# Interface edits in a nanobody against a streptococcal MarR-family regulator

The target was a MarR-family transcriptional regulator from an unclassified Streptococcus.

Target sequence: MQGPFERFRLFVNLLESRARSLAKDYAVENLAGPQGVSLLYLINHQKEESYIRDIERRLKVSKSVASGLIKRMEKNGYVTIVPSQKDKRYKQVLLTDLGKTEGQRFSIFVDAIHDQLFEGISKSDIRTALHVLDRLQKNLEKGDQDV

Starting nanobody, numbered sequentially: EVQLLESGGGLVQAGDSLRLSCAASGRTSSTDVMGWFRQAPGKEREFVAAINRNGDSTYYADSVKGRFTISRDNAKNTVYLQMNSLKPEDTAIYYCAAGSFTSPRHLELDPLVEYWGQGTQVTVSS

Backbone model:
């Protein structure tokens, strides 16, 4: 087929398929994608105020995309949006009790994916694989600089 | 990009205490789990301790449990390693480490560590 591009595409597809299957076991299919990533961020930042701008940066999306996502999460009951007391230019995103419970369950699911992915692979093999991927990525970045 | 800067190393006597600090700068949202490794001369680098961003979950290597305590001050983007009851076998270069993990125990798989500090020397004489 198309050599290494097709093998990489197949790996990503398998990873996504396994994650979807495992997500069913943890009852977190509805958190796949940006909502899950946002919940993980908020769970990990509970000791400080979080703003929509933080979600923009975490997901690398526009303000309008992040605002839409956070509004959907509010509608789903995971968060509430209130004006920040520290900086009136921003809206604070607060986890609800449901958001905390669902975020924690999603976190455990992510841990399970990690454990399955690296099971039985030595540190030496992982290190070599990541080194090769880094070199491939750097080769691609050289092309971007030339364009 | 994240830069990690360790401090607090030095020469101490067995039984003494030291506190290491690791200040993170840059895109600190990528430092969800932070921790410490150490490497003695002629030895492989080994995991010491890790802490999640909230500070409510920690993970320790068996060799340091009960003697070392990891803590975190997110206002300063700094992680601390309090090392009590130091032994000569604790002599090593101590490296700060960070990554986008959900659990502190996953930092132990060191090829997956995203950011490393330059290290600080701790020497414990008998």
């Amino acid at each position: 087929m198309q050599g290494p591009f097709e093998r990489f595409r197949l790996f990503v597809n398998l990873l996504e398929s396994r994650a979807r299957s495992l997500a069913k076991d943890y009852a977190v299919e509805n958190l796949a994608g940006p909502q899950g990533v946002s919940l993980l961020y908020l769970i990990n930042h509970q000791k400080e105020e979080s703003y929509i701008r933080d979600i923009e940066r975490r997901l690398k999306v526009s303000k309008s995309v992040a605002s839409g996502l956070i509004k959907r999460m509010e509608k789903n009951g995971y968060v509430t949006i209130v004006p920040s007391q520290k900086d009136k230019r921003y809206k604070q995103v607060l986890l609800t009790d449901l958001g905390k419970t669902e975020g924690q369950r999603f976190s455990i699911f992510v841990d399970a994916i990690h454990d399955q992915l690296f099971e039985g692979i030595s540190k030496s093999d992982i290190r070599t694989a990541l080194h090769v991927l880094d070199r491939l990525q750097k080769n691609l970045e050289k092309g971007d600089q030339d364009v | 990009e994240v830069q990690l800067l360790e401090s607090g190393g030095g020469l101490v006597q067995a039984g003494d205490s030291l506190r290491l600090s690791c200040a993170a700068s840059g895109r600190t949202s990528s430092t969800d789990v932070m921790g410490w490794f150490r490497q003695a001369p002629g030895k492989e680098r080994e995991f010491v301790a890790a802490i999640n961003r909230n500070g409510d979950s920690t993970y320790y290597a068996d060799s340091v449990k009960g003697r070392f305590t990891i803590s975190r001050d997110n206002a300063k983007n700094t992680v601390y390693l309090q090392m009590n009851s130091l032994k000569p076998e604790d002599t090593a270069i101590y490296y700060c480490a960070a990554g986008s993990f959900t659990s502190p125990r996953h930092l132990e798989l060191d090829p997956l560590v995203e950011y490393w500090g330059q290290g600080t020397q701790v020497t414990v004489s008998s």

All structures and binding effects described here were computed rather than measured.

## Design 1

The binder's CDR3 received alanine in place of Thr102, asparagine in place of Ser103 and leucine in place of His106. On the target, Thr102 had packed against Leu40 and Val110 and hydrogen-bonded to Asp111, which Ser103 grazed. His106 had rested on target Asp111 and His114 and hydrogen-bonded to Asp115.

Checked in silico, this looked like an upgrade, and it became the working design. Asn103 hydrogen-bonded to target Asp111, while Ala102 and Leu106 only brushed the target. Elsewhere, binder Arg27 met target Arg57, binder Ser100 formed a backbone hydrogen bond with target Arg58, and binder Arg105 lost its salt bridge to target Asp115. The gains apparently outweighed the losses, though no single edit could be credited.

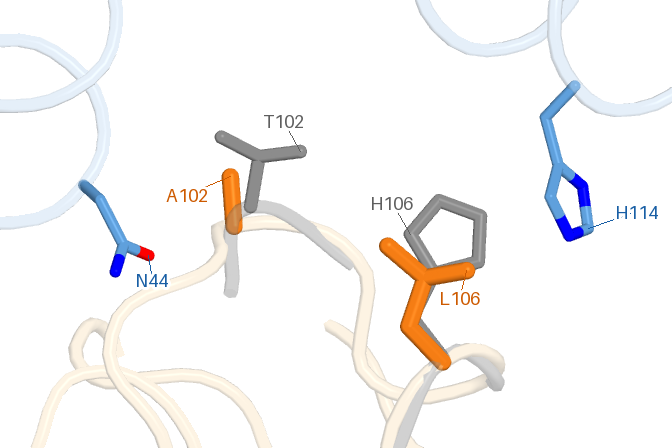
Leucine in place of His106 and alanine in place of Thr102 near target Asn44 and His114, with old side chains overlaid in gray, new ones orange and target residues blue. Dashes in these pictures mark polar contacts in a single prediction; some don't hold up in repeat predictions, and the text doesn't count them.

## Design 2

The edits were glycine in place of Arg53, serine in place of Asn54 and asparagine in place of Pro111. In CDR2, Arg53 had lain against target Asn44 and His45 and paired with Glu48, while Asn54 touched target Asn44 and made backbone hydrogen bonds with Ile43, Gln46 and Lys47. In CDR3, Pro111 had rested on target Arg127, Leu130 and His131.

Modeling suggested much looser binding than for the working design. The binder could not be placed reliably, perhaps because both loops lost support together.

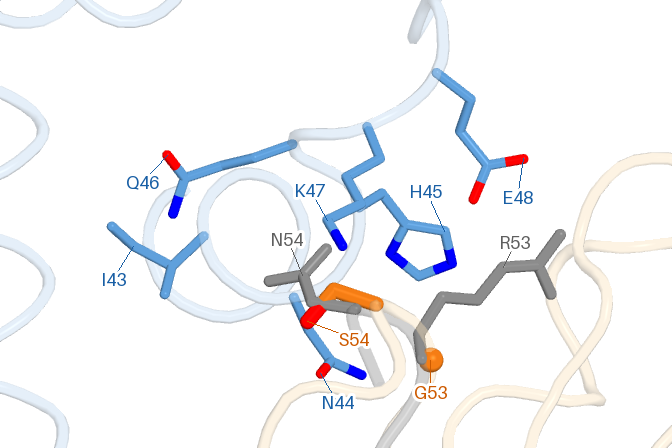
Serine in place of Asn54 and glycine in place of Arg53, overlaid on the earlier pose beside target Ile43 through Glu48.

## Design 3

This design carried glutamate in place of Ser29 in CDR1 and threonine in place of Leu109 in CDR3. Ser29 had skimmed target Tyr41, His45, Asp54 and Arg58, and Leu109 had packed against target Ile126 and Leu130.

The mutant was expected to bind far less avidly than the working design. No dependable pose emerged, but the smaller, polar threonine may have covered the hydrophobic patch poorly.

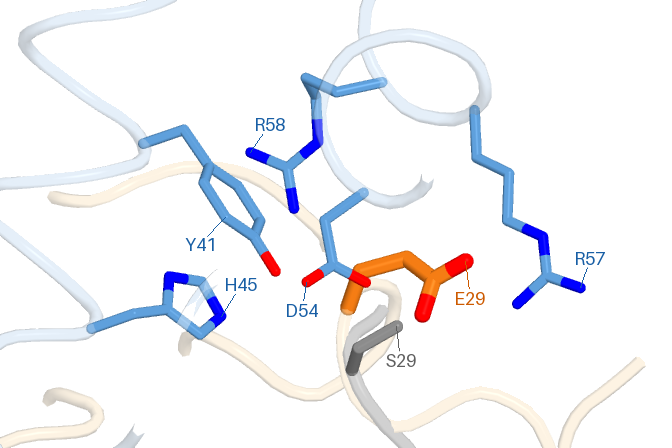
Glutamate in place of Ser29, overlaid on the earlier pose near target Tyr41, His45, Asp54 and Arg58.

## Design 4

Leucine was put in place of Arg53, the partner of target Glu48, and asparagine in place of Phe101, a CDR3 residue that had grazed target Asn44.

When these were tried, predicted binding dropped sharply. The binder's position was uncertain. Leucine cannot form a salt bridge, a plausible cost, although losing the aromatic ring may also have mattered.

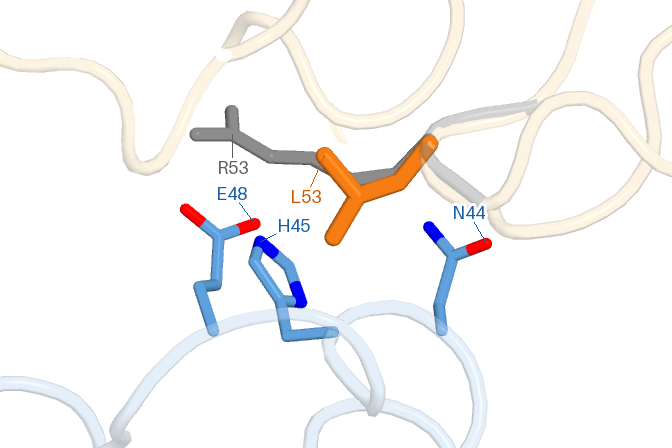
Leucine in place of Arg53, overlaid on the earlier pose near target Asn44, His45 and Glu48.

## Design 5

The edits were tyrosine in place of Asp32 and aspartate in place of Asn103. From CDR1, Asp32 had hydrogen-bonded to target Asn44 and His45 and formed a salt bridge with Arg58. Asn103 had bonded to target Asp111.

This variant's computed binding was far weaker than the working design's, with no trustworthy pose. Tyrosine removed a charge complementary to target Arg58, and the new aspartate may have repelled target Asp111.

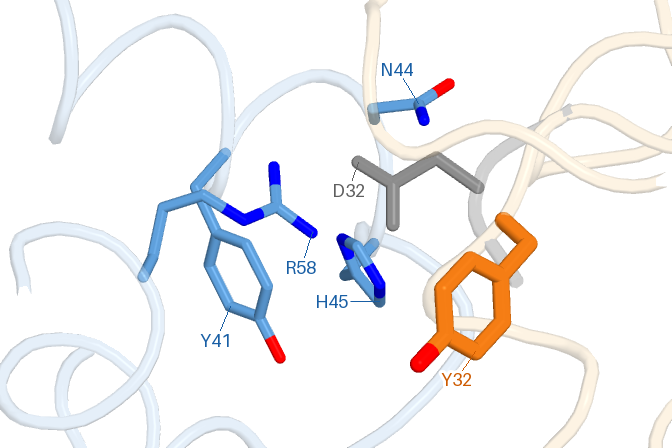
Tyrosine in place of Asp32, overlaid on the earlier pose near target Asn44, His45 and Arg58.

## Design 6

The binder received leucine in place of Tyr59 in CDR2, with proline in place of Asp110 and tyrosine in place of Leu112 in CDR3. On the target, the old residues had respectively brushed Lys123, paired with Arg127 and packed against Leu130.

In the prediction, these edits seemed to hurt binding badly. The pose was unresolved, possibly because proline both removed a salt bridge and constrained the loop.

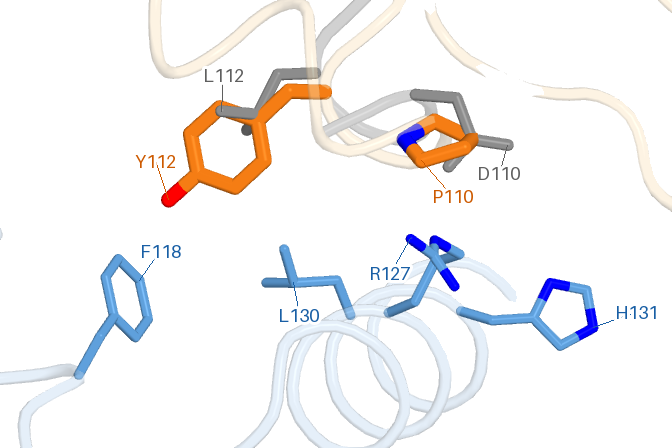
Tyrosine in place of Leu112 and proline in place of Asp110, with target Phe118, Arg127, Leu130 and His131.

## Design 7

This design had lysine in place of Arg53, phenylalanine in place of Tyr59 and histidine in place of Asn103. Their target partners had included Glu48, Lys123 (marginally) and Asp111, respectively.

Checked in silico, it looked like a large downgrade. Lys53 only grazed target Asn44 and Glu48, His103 only grazed target Asp111, and Phe59 made no lasting contact. Binder Arg27 also left target Arg57. Positive charge alone apparently could not reproduce the contacts of Arg53.

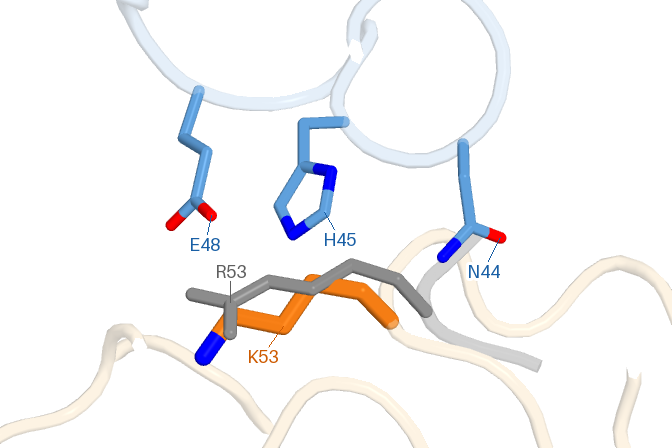
Lysine in place of Arg53, with target Asn44, His45 and Glu48.

## Design 8

Leucine went in place of Ser29, which had lightly touched the target around Tyr41, and proline in place of Arg53, which had engaged target Asn44, His45 and Glu48.

The modeled complex suggested greatly loosened binding, and its geometry was unreliable. Proline would forfeit the salt bridge and may have distorted CDR2.

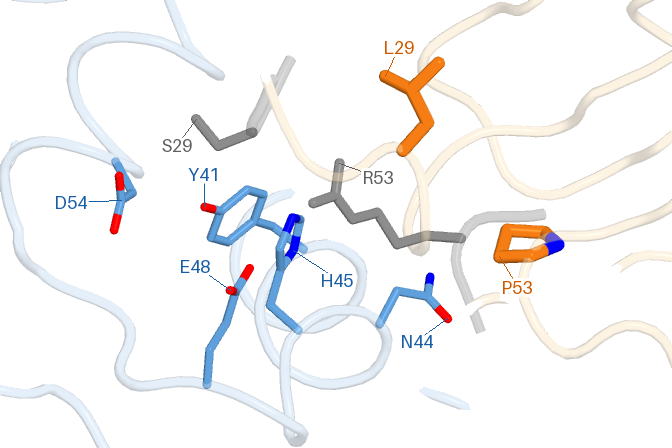
Proline in place of Arg53 and leucine in place of Ser29, with target Tyr41, Asn44, His45, Glu48 and Asp54.

## Design 9

The edits were asparagine in place of Asp32 and, in CDR3, lysine in place of Glu108. These acids had formed salt bridges with target Arg58 and Lys123, respectively.

The mutant was predicted to bind far less avidly, and no pose was convincing. Neutralizing one acid and reversing the other probably spoiled the match to these basic residues.

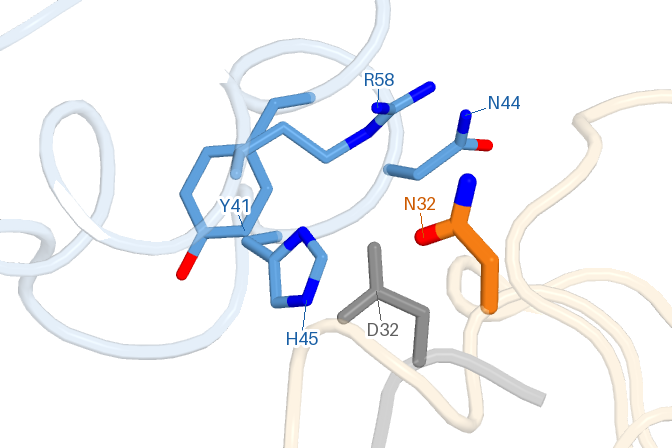
Asparagine in place of Asp32, with target Tyr41, Asn44, His45 and Arg58.

## Design 10

Arginine was put in place of both Asn54 and Gly55, and alanine in place of Glu108. Asn54 had bonded to the target backbone around Gln46, Gly55 had no consistent partner, and Glu108 had paired with target Lys123.

With these edits tried, binding fell steeply, per the model. Placement was uncertain, but the arginines may have crowded the target loop while alanine gave up a salt bridge.

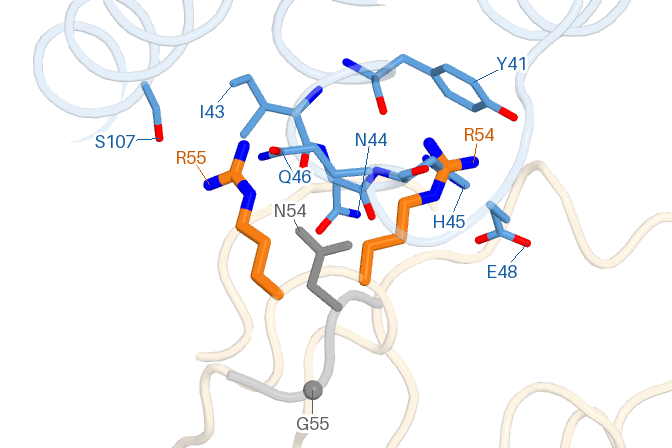
Arginines in place of Asn54 and Gly55, overlaid on the earlier pose near target Ile43, Asn44, Gln46 and Glu48.

## Design 11

CDR3 received proline in place of Glu108, the partner of target Lys123, and isoleucine in place of Leu109, which had covered target Ile126 and Leu130.

This variant's predicted binding was much weaker than the working design's. Pro108 scarcely reached target Lys123, and Ile109 packed against target Phe118 and Ile126. The missing salt bridge was a likely cause, although the shifted packing may have contributed.

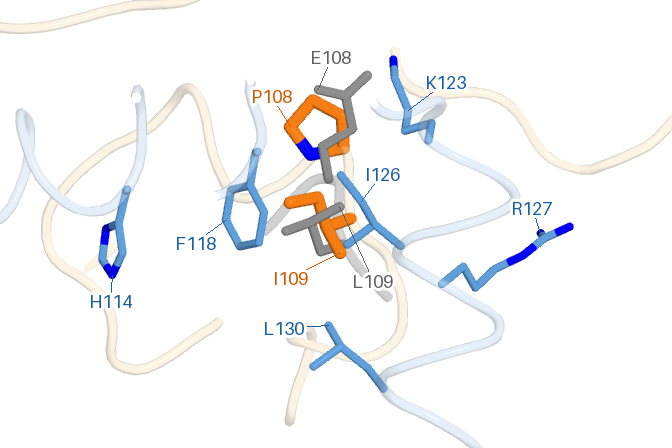
Isoleucine in place of Leu109 and proline in place of Glu108, with target Phe118, Lys123, Ile126 and Leu130.

## Design 12

The edits were threonine in place of Asn54 and aspartate in place of Glu108. Asn54 had hydrogen-bonded with target Ile43, Gln46 and Lys47, and Glu108 had paired with target Lys123.

In the prediction, the pair seemed to help binding, and this became the working design. Thr54 kept only the backbone hydrogen bond with target Lys47 and packed against that residue. Asp108 formed salt bridges with target Lys123 and Arg127, plus a backbone hydrogen bond with the latter. Binder framework residue Asn74 gained a hydrogen bond to target Glu48. The shorter acid may have fitted better between the basic residues, but neither edit was tested alone.

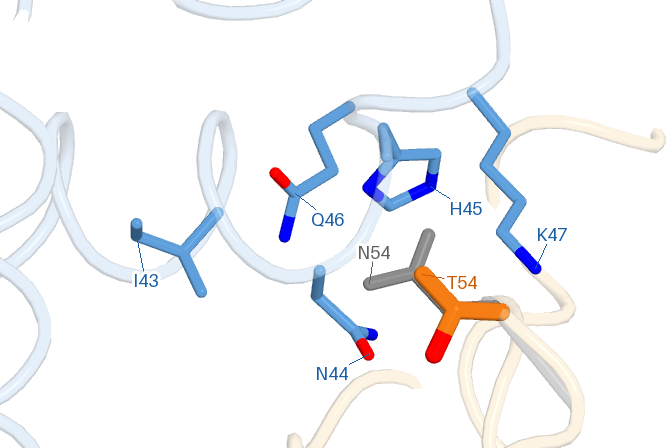
Threonine in place of Asn54, with target Ile43 through Lys47.

## Design 13

This design carried tyrosine in place of Arg27 and leucine in place of Ala102. Arg27, in CDR1, had lain against target Arg57 despite their like charges, and Ala102 had by now settled on target Leu40.

Checked in silico, it looked like a downgrade. Tyr27 packed against target Arg57 and hydrogen-bonded to Asp54, and Leu102 met target Asn44 and Ser107. However, binder Asp32 lost its bond to target Asn44 and its packing against His45, and binder Asn74 released target Glu48. The new side chains may have nudged the binder off these polar contacts.

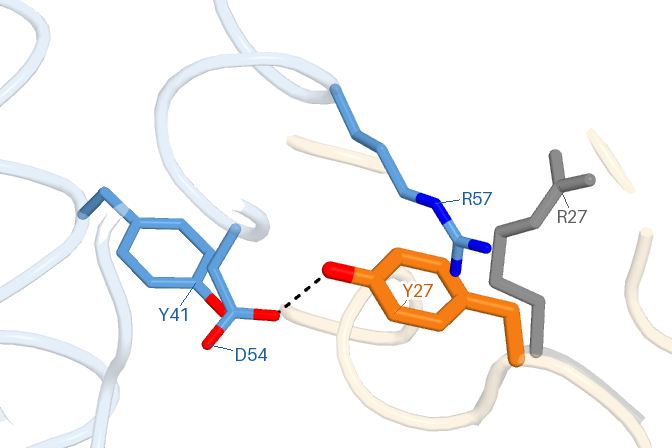
Tyrosine in place of Arg27, with target Tyr41, Asp54 and Arg57.

## Design 14

The binder received leucine in place of Asp32, lysine in place of Asp108 and phenylalanine in place of Asp110. Between them, these aspartates had paired with target Arg58, Lys123 and Arg127.

Modeling suggested far looser binding and gave no reliable pose. Lost charge complementarity was the likeliest explanation.

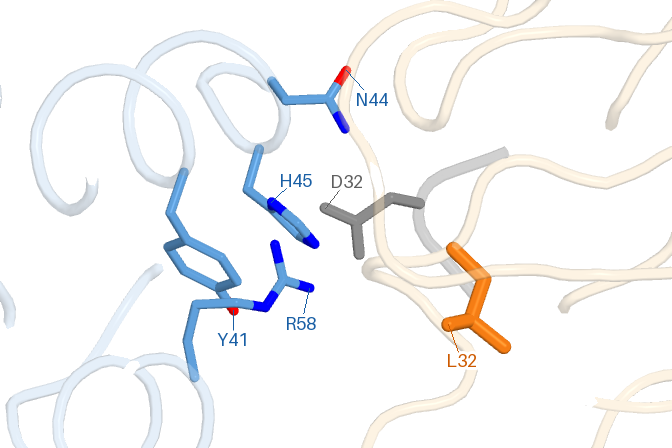
Leucine in place of Asp32, overlaid on the earlier pose near target Asn44, His45 and Arg58.

## Design 15

Glutamate went in place of Ser30, which had grazed target Arg58 from CDR1, and leucine in place of Pro111, which had rested on target Arg127, Leu130 and His131.

The mutant was expected to bind less avidly than the working design. Glu30 only brushed target Arg57 and Arg58, while Leu111 touched target Leu130, His131 and Asp134. Binder Asp110 traded its salt bridge with target Arg127 for a hydrogen bond to His131, and binder Leu112 left target Leu130. Proline had probably held its neighbors in position.

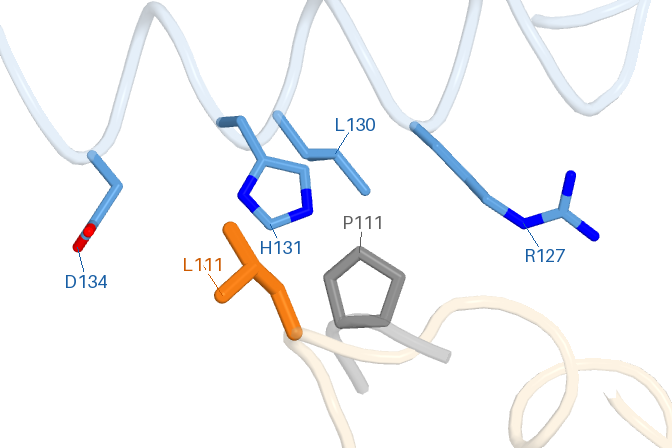
Leucine in place of Pro111, with target Arg127, Leu130, His131 and Asp134.

## Design 16

The edits were leucine in place of Asp32, which had engaged target Asn44, His45 and Arg58, and glutamate in place of Pro111, which had sat against the target helix around Leu130.

When these were tried, modeled binding dropped heavily, leaving no clear pose. Leucine could not supply the polar bonds, and glutamate may have suited proline's packing site poorly.

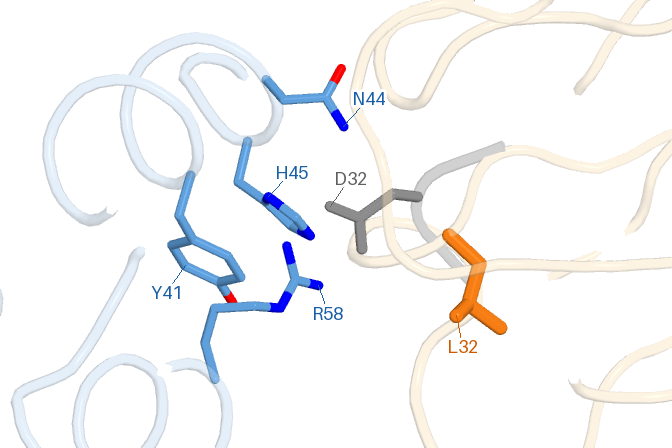
Leucine in place of Asp32, overlaid on the earlier pose beside target Tyr41, Asn44, His45 and Arg58.

## Design 17

This design had threonine in place of Arg27, proline in place of Ser100 and valine in place of Leu106. On the target, the old residues had respectively packed against Arg57, made a backbone hydrogen bond with Arg58 and skimmed His114.

Its computed binding was far weaker than the working design's. Thr27 and Val106 made no persistent contact, and Pro100 merely grazed target Arg58. Binder Arg105 regained target Asp115, but binder Asp32 and Asn74 lost their bonds to target Asn44 and Glu48. Proline may have reshaped CDR3 while the shorter side chains fell out of reach.

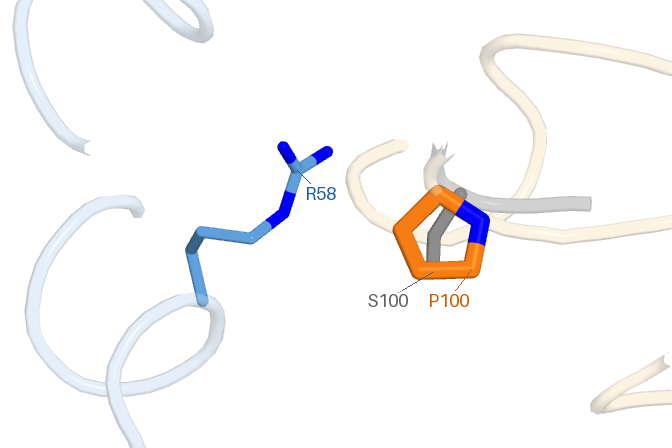
Proline in place of Ser100, with target Arg58.

## Final design and target preferences

Design 12 was the best overall and was predicted to bind far better than the starting nanobody. It carried Ala102, Asn103 and Leu106 from design 1, together with Thr54 and Asp108.

Final sequence: EVQLLESGGGLVQAGDSLRLSCAASGRTSSTDVMGWFRQAPGKEREFVAAINRTGDSTYYADSVKGRFTISRDNAKNTVYLQMNSLKPEDTAIYYCAAGSFANPRLLDLDPLVEYWGQGTQVTVSS

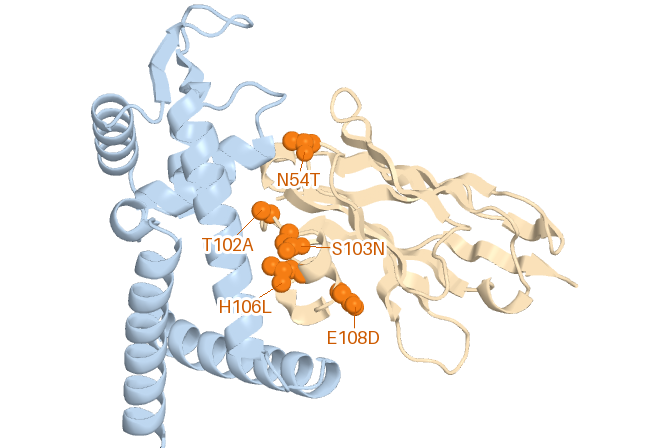
The final complex, with the target pale blue, the binder pale orange and side chains differing from the start as orange spheres.

The predictions favored acidic binder residues opposite the target's basic ones: Asp32 at target Arg58, Asp108 at target Lys123 and Arg127, and Asp110 at target Arg127. They also favored Arg53 against target Asn44, His45 and Glu48, Thr54 beside target Lys47, and a neutral hydrogen-bond donor, Asn103, at target Asp111. The preferred nonpolar contacts were a small Ala102 on target Leu40, and Leu109, Pro111 and Leu112 around target Ile126 and Leu130.

The predictions disfavored designs that removed or reversed those acids, replaced Arg53 even with lysine, replaced Pro111, or introduced proline at binder positions 53, 100, 108 or 110. Because every design combined edits, each of these single-position preferences remained an inference.